# Nanobody variants against bacterial Endonuclease V

Target, bacterial Endonuclease V: MQPVIQHPWDVTPDDALEIQKHLAARVVKEDRLGPVARIAGIDVAYHKDNDTLIATVAVLDATTLEVIEQRALAGQASFPYVPGLFSFRELPPVIELLATLEQRPDLIICDGQGIAHPRRLGLASHLGVLFDVPTIGCGKTRFIGEHLPPPNQRGGVAALMDGDEQIGAALRTQDGTNPVYVSIGHNVTLETACKWVLAASPRFRLPETTRCADQHGRQFARQLSVPSSTPT

Starting nanobody, numbered sequentially along the chain: EVQLVESGGGVVQPGGSLRLSCAASGFTLSSFTMYWYRQAAGIERELIATISSLGSIYYVDSVKGRFTISRDNSENTMYLQMNSLRAEDTGLYYCARGDHSADGPDYWGQGTLVTVSS

Here is the predicted structure of the unmutated complex.
């Protein structure tokens, strides 16, 4: 799959902030998705010994949660570590990776924030706008905003607020576990986002999309770390 | 329990130097991206420096060339060497830890006060 919007990536942090502001105006907070047959997870991790990024995608059947397709690649990031700008490090290899997919996802659940972001353009919203694809942010930890404790039961939800604005939800995917932080990416409502994150998380705190992408990325990273003893 | 404790703040004359420390406990400092922020009165906290888990360093333009971020992994401690201090460097200085999934800091210290005055 290919982006429908392009912008420069090799920019200053100040230019990146301006790009975020322009793209944030394009975020759609309404349900603009058809039938969802395939859901995907995106994960980006660093190789432990260098600044090599490992980008991973896992495409799952939306009903069975079985893996249909998974891809990984190694990339490099030159953009600095600036809070709120990590998508400028991580999306270039993700764009390259998504170009290799045979099975187009109908919805992408990102390990990161959507509109729960200072400029309302976290990783999930940035990706969603670039491809004009429905996206959901599902972060392991909170970046910004405040919430009350959600109910302890699976499906318990509390509003994630930045002042008077709701920017996401703290969602309890399993009884008594720490919540995940759900936000709109693009082309979904928050209610739809929480519904899909919950449906993708039948047994564990994190969605199967996130878990499968993480597992494949770790396998790929181990293969990169094993020296070849024969030329190929 | 995660803790970050800053120290080394004080009063210094313009052109002077200070070294701030951030002692970490409850986690391995080198496994995370670490940050220094500062907050002047009436202003939001601003990022001043970053050191990644792999040692990649970033400075904002206002401190570049004057401040040096470093860490000592054996002491589980991060440092900020501040040279050529100016009045506008006055503020409360925080260290912070970042998890990549949060796109920024997830734990903060309580801060140490730096005052630059004649």

All structures and binding effects described here came from computation rather than experiment.

## 1. A102R

The CDR3 substitution A102R ranked far worse than the starting design. A102 had rested against target T141 and F143, but with arginine the nanobody could not be placed reliably, leaving no new contacts to explain the drop. Alanine was kept.

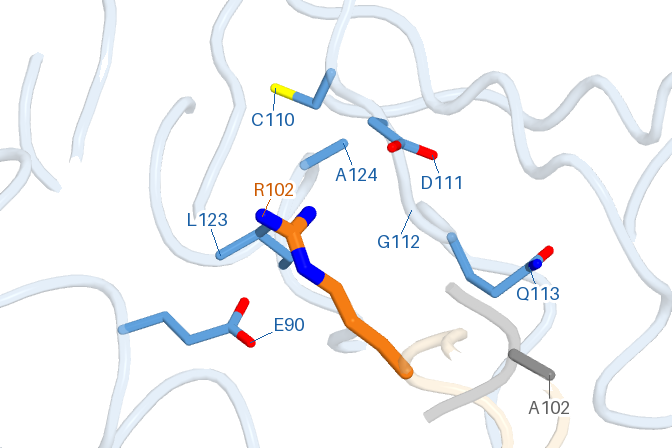
A102R laid onto the earlier pose near target E90, D111 and Q113, with the old side chain gray, the new one orange and target residues blue. Only one of the repeated predictions is pictured each time, with dashes for its possible hydrogen bonds; a bond that most other predictions lack is treated as absent in the text.

## 2. L54A

Predicted affinity rose with L54A in CDR2. Like leucine, alanine touched the target loop residues N50 and D51. Nearby, binder S56 gained a hydrogen bond to target D51, while D103 in CDR3 gained hydrogen bonds to target H117 and the backbone of target G84. The smaller side chain may have let these polar groups settle into place. This variant became the best design so far.

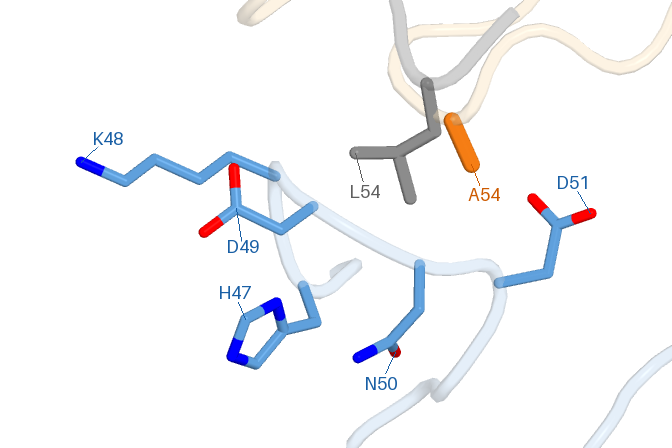
L54A beside target K48, N50 and D51.

## 3. A102R with A54 present

On the new background, A102R ranked about the same as the best design so far. Alanine had touched target F143; arginine instead lay against target T141 and hydrogen-bonded to it and to the R142 backbone. Binder L47 and H100 picked up target V82 and Y81, respectively, but binder A54 lost target D51 and binder D103 lost its bond to target H117.

These gains and losses may have cancelled, though they did not explain why arginine fared so differently in variant 1. It was not carried forward.

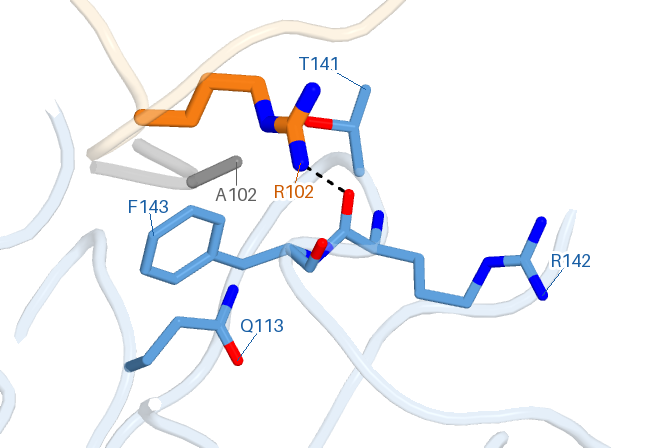
A102R with target Q113, T141, R142 and F143.

## 4. S52K and S53T

Together, S52K and S53T in CDR2 made the nanobody far less likely to bind, by the model. S52 had contacted target Y81 and S53 had contacted target K48, and the variant had no dependable bound structure. A long, charged lysine may have fitted poorly beside the Y81 ring, but its effect was not isolated. Both serines stayed.

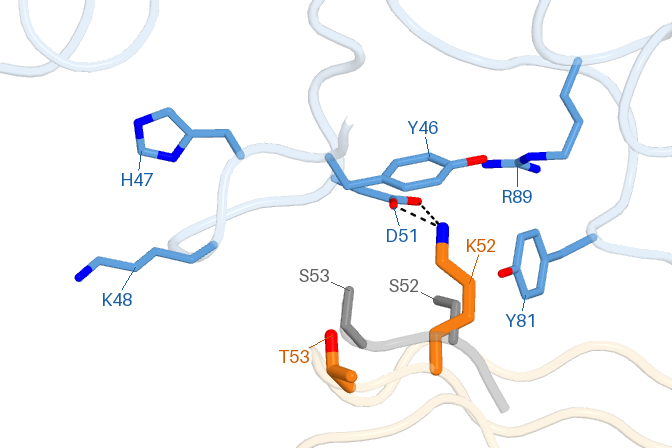
S52K and S53T near target K48, D51 and Y81.

## 5. Y58H

The variant carrying Y58H in CDR2 was expected to be a weaker binder. Histidine kept tyrosine's contacts with target P80 and V82, while binder H100 lost contact with target Y46. A smaller, more polar ring probably covered the nonpolar proline and valine less well. Tyrosine was retained.

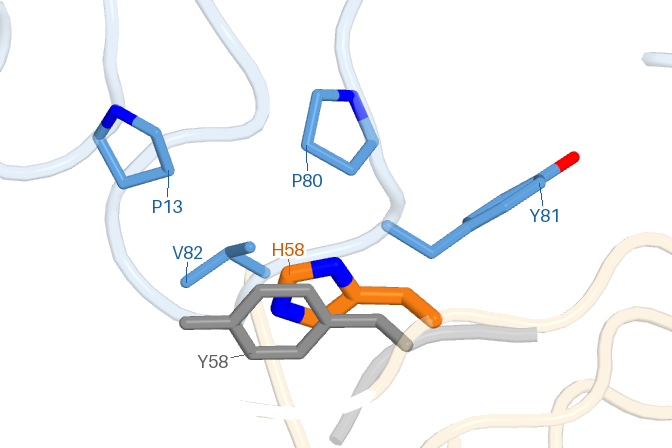
Y58H beside target P13, P80 and V82.

## 6. P105N

P105N in CDR3 was predicted to be highly damaging. The binder's proline had sat against target P83, and no convincing complex emerged with asparagine. Proline offers a nonpolar ring and restricts the backbone, so the substitution may have cost both a contact and the shape of CDR3. It was dropped.

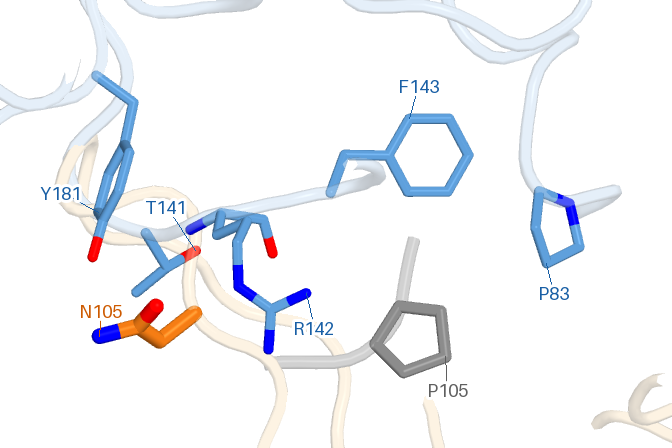
P105N laid onto the earlier pose near target P83 and F143.

## 7. S53T and S101T

The pairing of S53T in CDR2 with S101T in CDR3 was predicted to be tolerated, with about the same rank. S53 had contacted target K48, whereas T53 only grazed target H47 and K48. S101 had touched target D111 and hydrogen-bonded to the K140 backbone, whereas T101 merely brushed target V44, E90, D111 and K140.

Binder A102 also lost target F143, and binder D103 lost its bond to target H117. The unchanged rank suggested that none of these contacts was essential. Neither threonine was adopted.

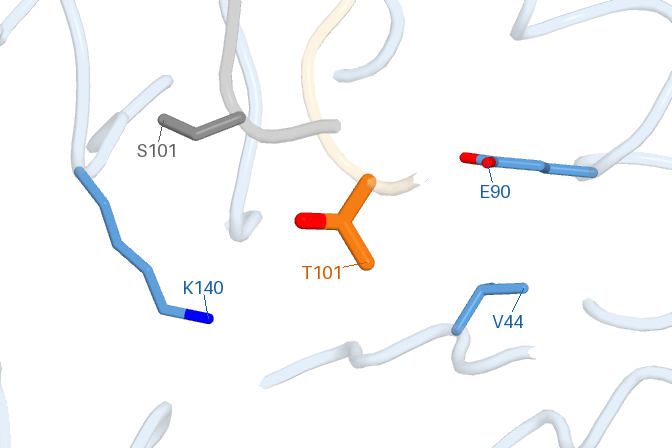
S101T near target V44, E90 and K140, with the old binder laid onto the new pose.

## 8. A54G and S101P

Predicted affinity fell sharply when A54G in CDR2 was combined with S101P in CDR3. Beforehand, A54 had touched target N50 and D51, and S101 had engaged target D111 and the K140 backbone. Afterwards, the binding geometry was too uncertain to read. Glycine loosens a backbone and proline constrains it, but this variant alone could not separate their effects. The pair was set aside.

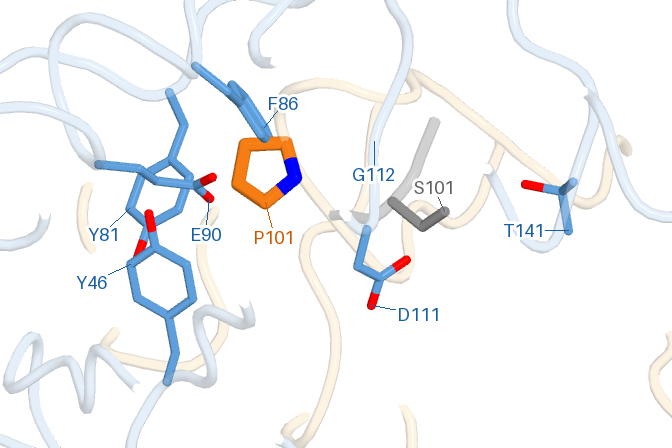
S101P laid onto the earlier pose near target F86, E90 and D111.

## 9. A54G and G104L

A54G together with G104L in CDR3 ranked better than the best design so far. Where A54 had leaned on target N50 and D51, G54 made a backbone hydrogen bond to D51. G104 had only skimmed target P83 and F143, whereas leucine settled against the F143 ring, a natural hydrophobic partner.

Binder S52 gained a hydrogen bond to target D51 and framework residue L47 reached target V82, although binder D103 lost its bond to target H117. Either substitution, or both, could have produced the gain. Both were carried forward.

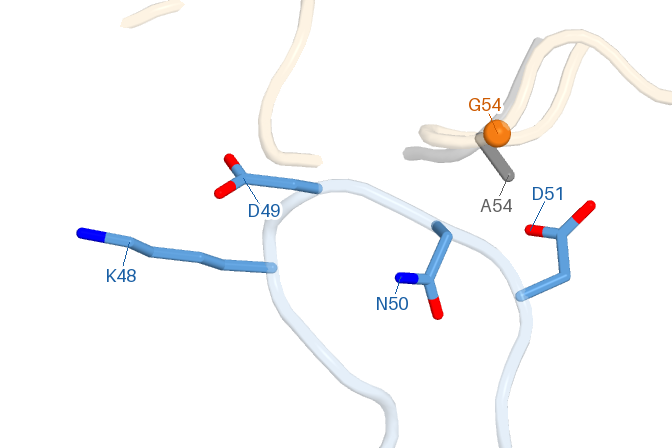
A54G beside target K48, D49, N50 and D51.

## 10. T33I

T33I in CDR1 raised predicted affinity by a large margin. Threonine had contacted target Y81, and isoleucine kept that contact while also reaching target F86. Binder H100 gained contact with Y81 too, and the backbone bond from binder G54 to target D51 disappeared. Replacing a hydroxyl with more hydrocarbon probably suited the aromatic surface of Y81 and F86. This variant became the best design so far.

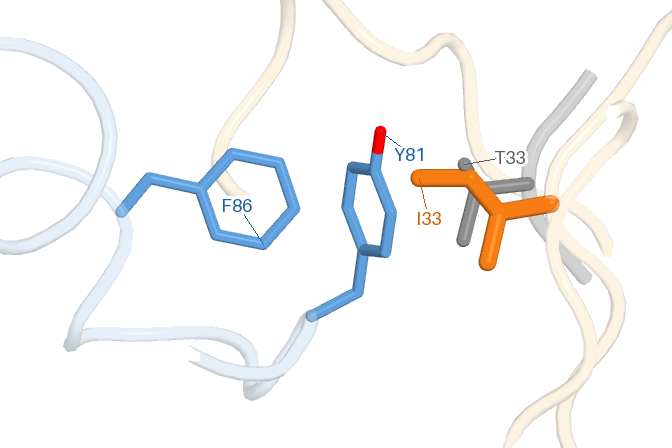
T33I with target Y81 and F86.

## 11. S101P

On its own, S101P ranked far worse. By this stage S101 made only glancing contact with target V44 and Y46, yet the proline variant could not be positioned with confidence. Since threonine had been tolerated here in variant 7, the likely problem was proline's constrained backbone or missing amide hydrogen. The same effect may have been at work in variant 8. Serine stayed.

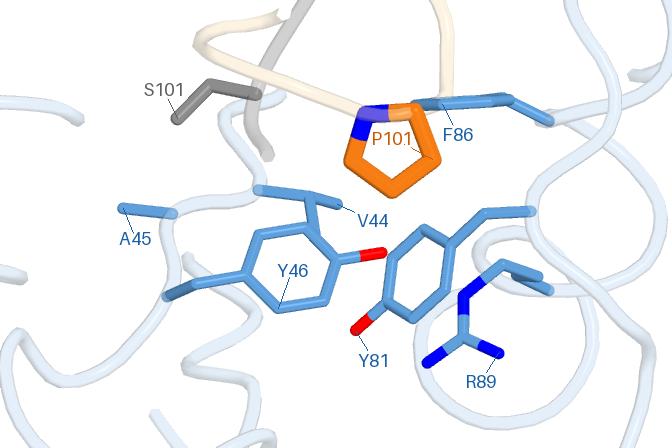
S101P laid onto the earlier pose near target V44, Y46, Y81 and F86.

## 12. Y58V

With Y58V, the nanobody was expected to be a much weaker binder. Tyrosine had spanned target P13, P80 and V82, while valine reached only P80. Binder L47 lost target V82, and binder S52 lost its bond to target D51. A restored bond from binder D103 to target H117 and a new contact between binder L104 and target P118 did not compensate.

Taken with Y58H, this suggested that the patch needed the reach of a large ring as well as nonpolar character. Y58 was kept.

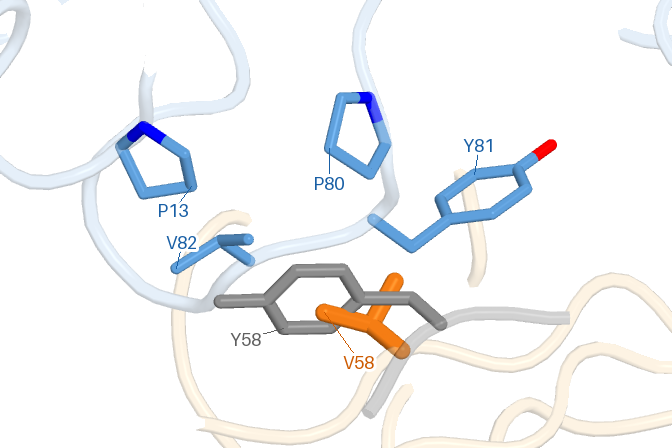
Y58V beside target P13, P80 and V82.

## 13. D103S

D103S in CDR3 was predicted to be severely damaging. Aspartate had hydrogen-bonded to the backbone of target G84, L85 and F86, made a backbone-to-backbone bond with G84, and nestled against G84 and F86. Serine retained only a contact with F86. A carboxylate can accept hydrogen bonds from a run of backbone amides, which a short hydroxyl side chain probably could not reproduce. The substitution was not kept.

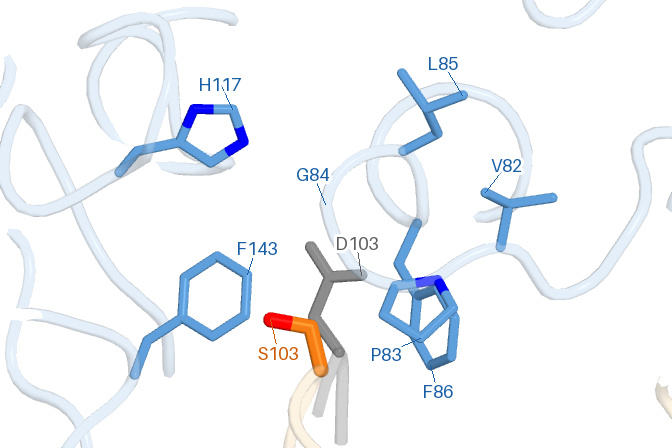
D103S with target G84, L85, F86 and H117.

## 14. D103Y

By the model, D103Y left the nanobody far less likely to bind. Tyrosine lay against target F86 and E90 and hydrogen-bonded to E90, but aspartate's bonds to the target backbone from G84 to F86 were gone. A smaller and a larger replacement had now both lost that network, pointing to a specific fit for aspartate. D103 remained.

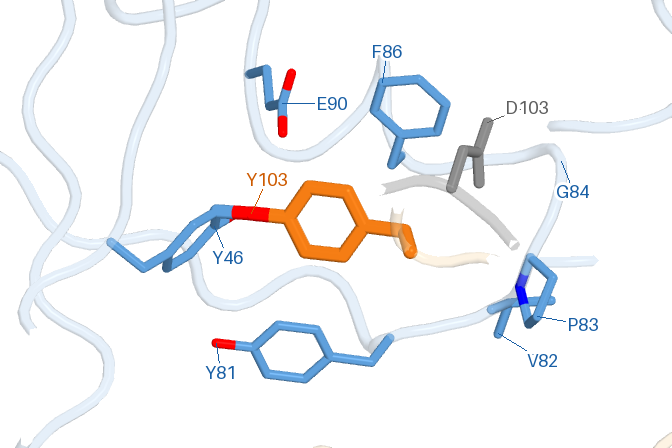
D103Y with target G84, F86 and E90.

## 15. S56T and Y58R

The CDR2 pair S56T and Y58R ranked far worse. S56 had hydrogen-bonded to target D51, and Y58 had covered target P13, P80 and V82; the variant gave no trustworthy bound arrangement. A flexible, charged arginine could have been a poor match for that nonpolar patch, in line with the other replacements of Y58, but S56T may also have contributed. Neither was adopted.

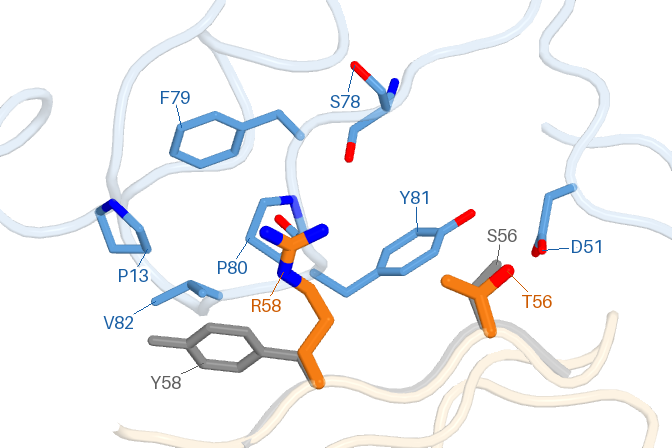
Y58R and S56T laid onto the earlier pose near target P13, D51, P80 and V82.

## The best design and what the target favors

Variant 10 was the best overall. It differed from the starting nanobody by T33I, L54G and G104L, ranked far better, and had a confidently predicted interface.

Final sequence: EVQLVESGGGVVQPGGSLRLSCAASGFTLSSFIMYWYRQAAGIERELIATISSGGSIYYVDSVKGRFTISRDNSENTMYLQMNSLRAEDTGLYYCARGDHSADLPDYWGQGTLVTVSS

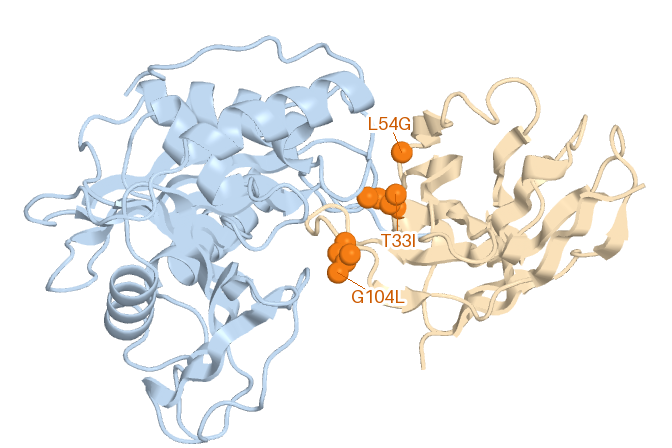
The final complex, with the target pale blue, the binder pale orange and side chains that differ from the start as orange spheres.

The predictions favored a binder built around the target stretch from P80 to F86. Its side chains were best met by a hydrophobic isoleucine at binder position 33, against target Y81 and F86; a large aromatic ring at 58, across target P13, P80 and V82; and proline at 105, against target P83. Its backbone from G84 to F86 was best met by aspartate at binder position 103. Binder Y35, L47, T50 and H100 also lined this stretch but were not varied.

Around that core, the favored design had small CDR2 residues, with glycine at 54 and serines at 52 and 56 that hydrogen-bonded to target D51. It also placed binder L104 against target F143, although the contributions of G54 and L104 were never separated.

The predictions argued against proline at binder position 101, smaller side chains at 58, and the tested replacements of D103 and P105. Long, positively charged residues at 52 or 58 were also suspect, though tried only alongside other substitutions. Extra contacts elsewhere did not make up for losing the ring at 58 or the backbone hydrogen bonds made by 103.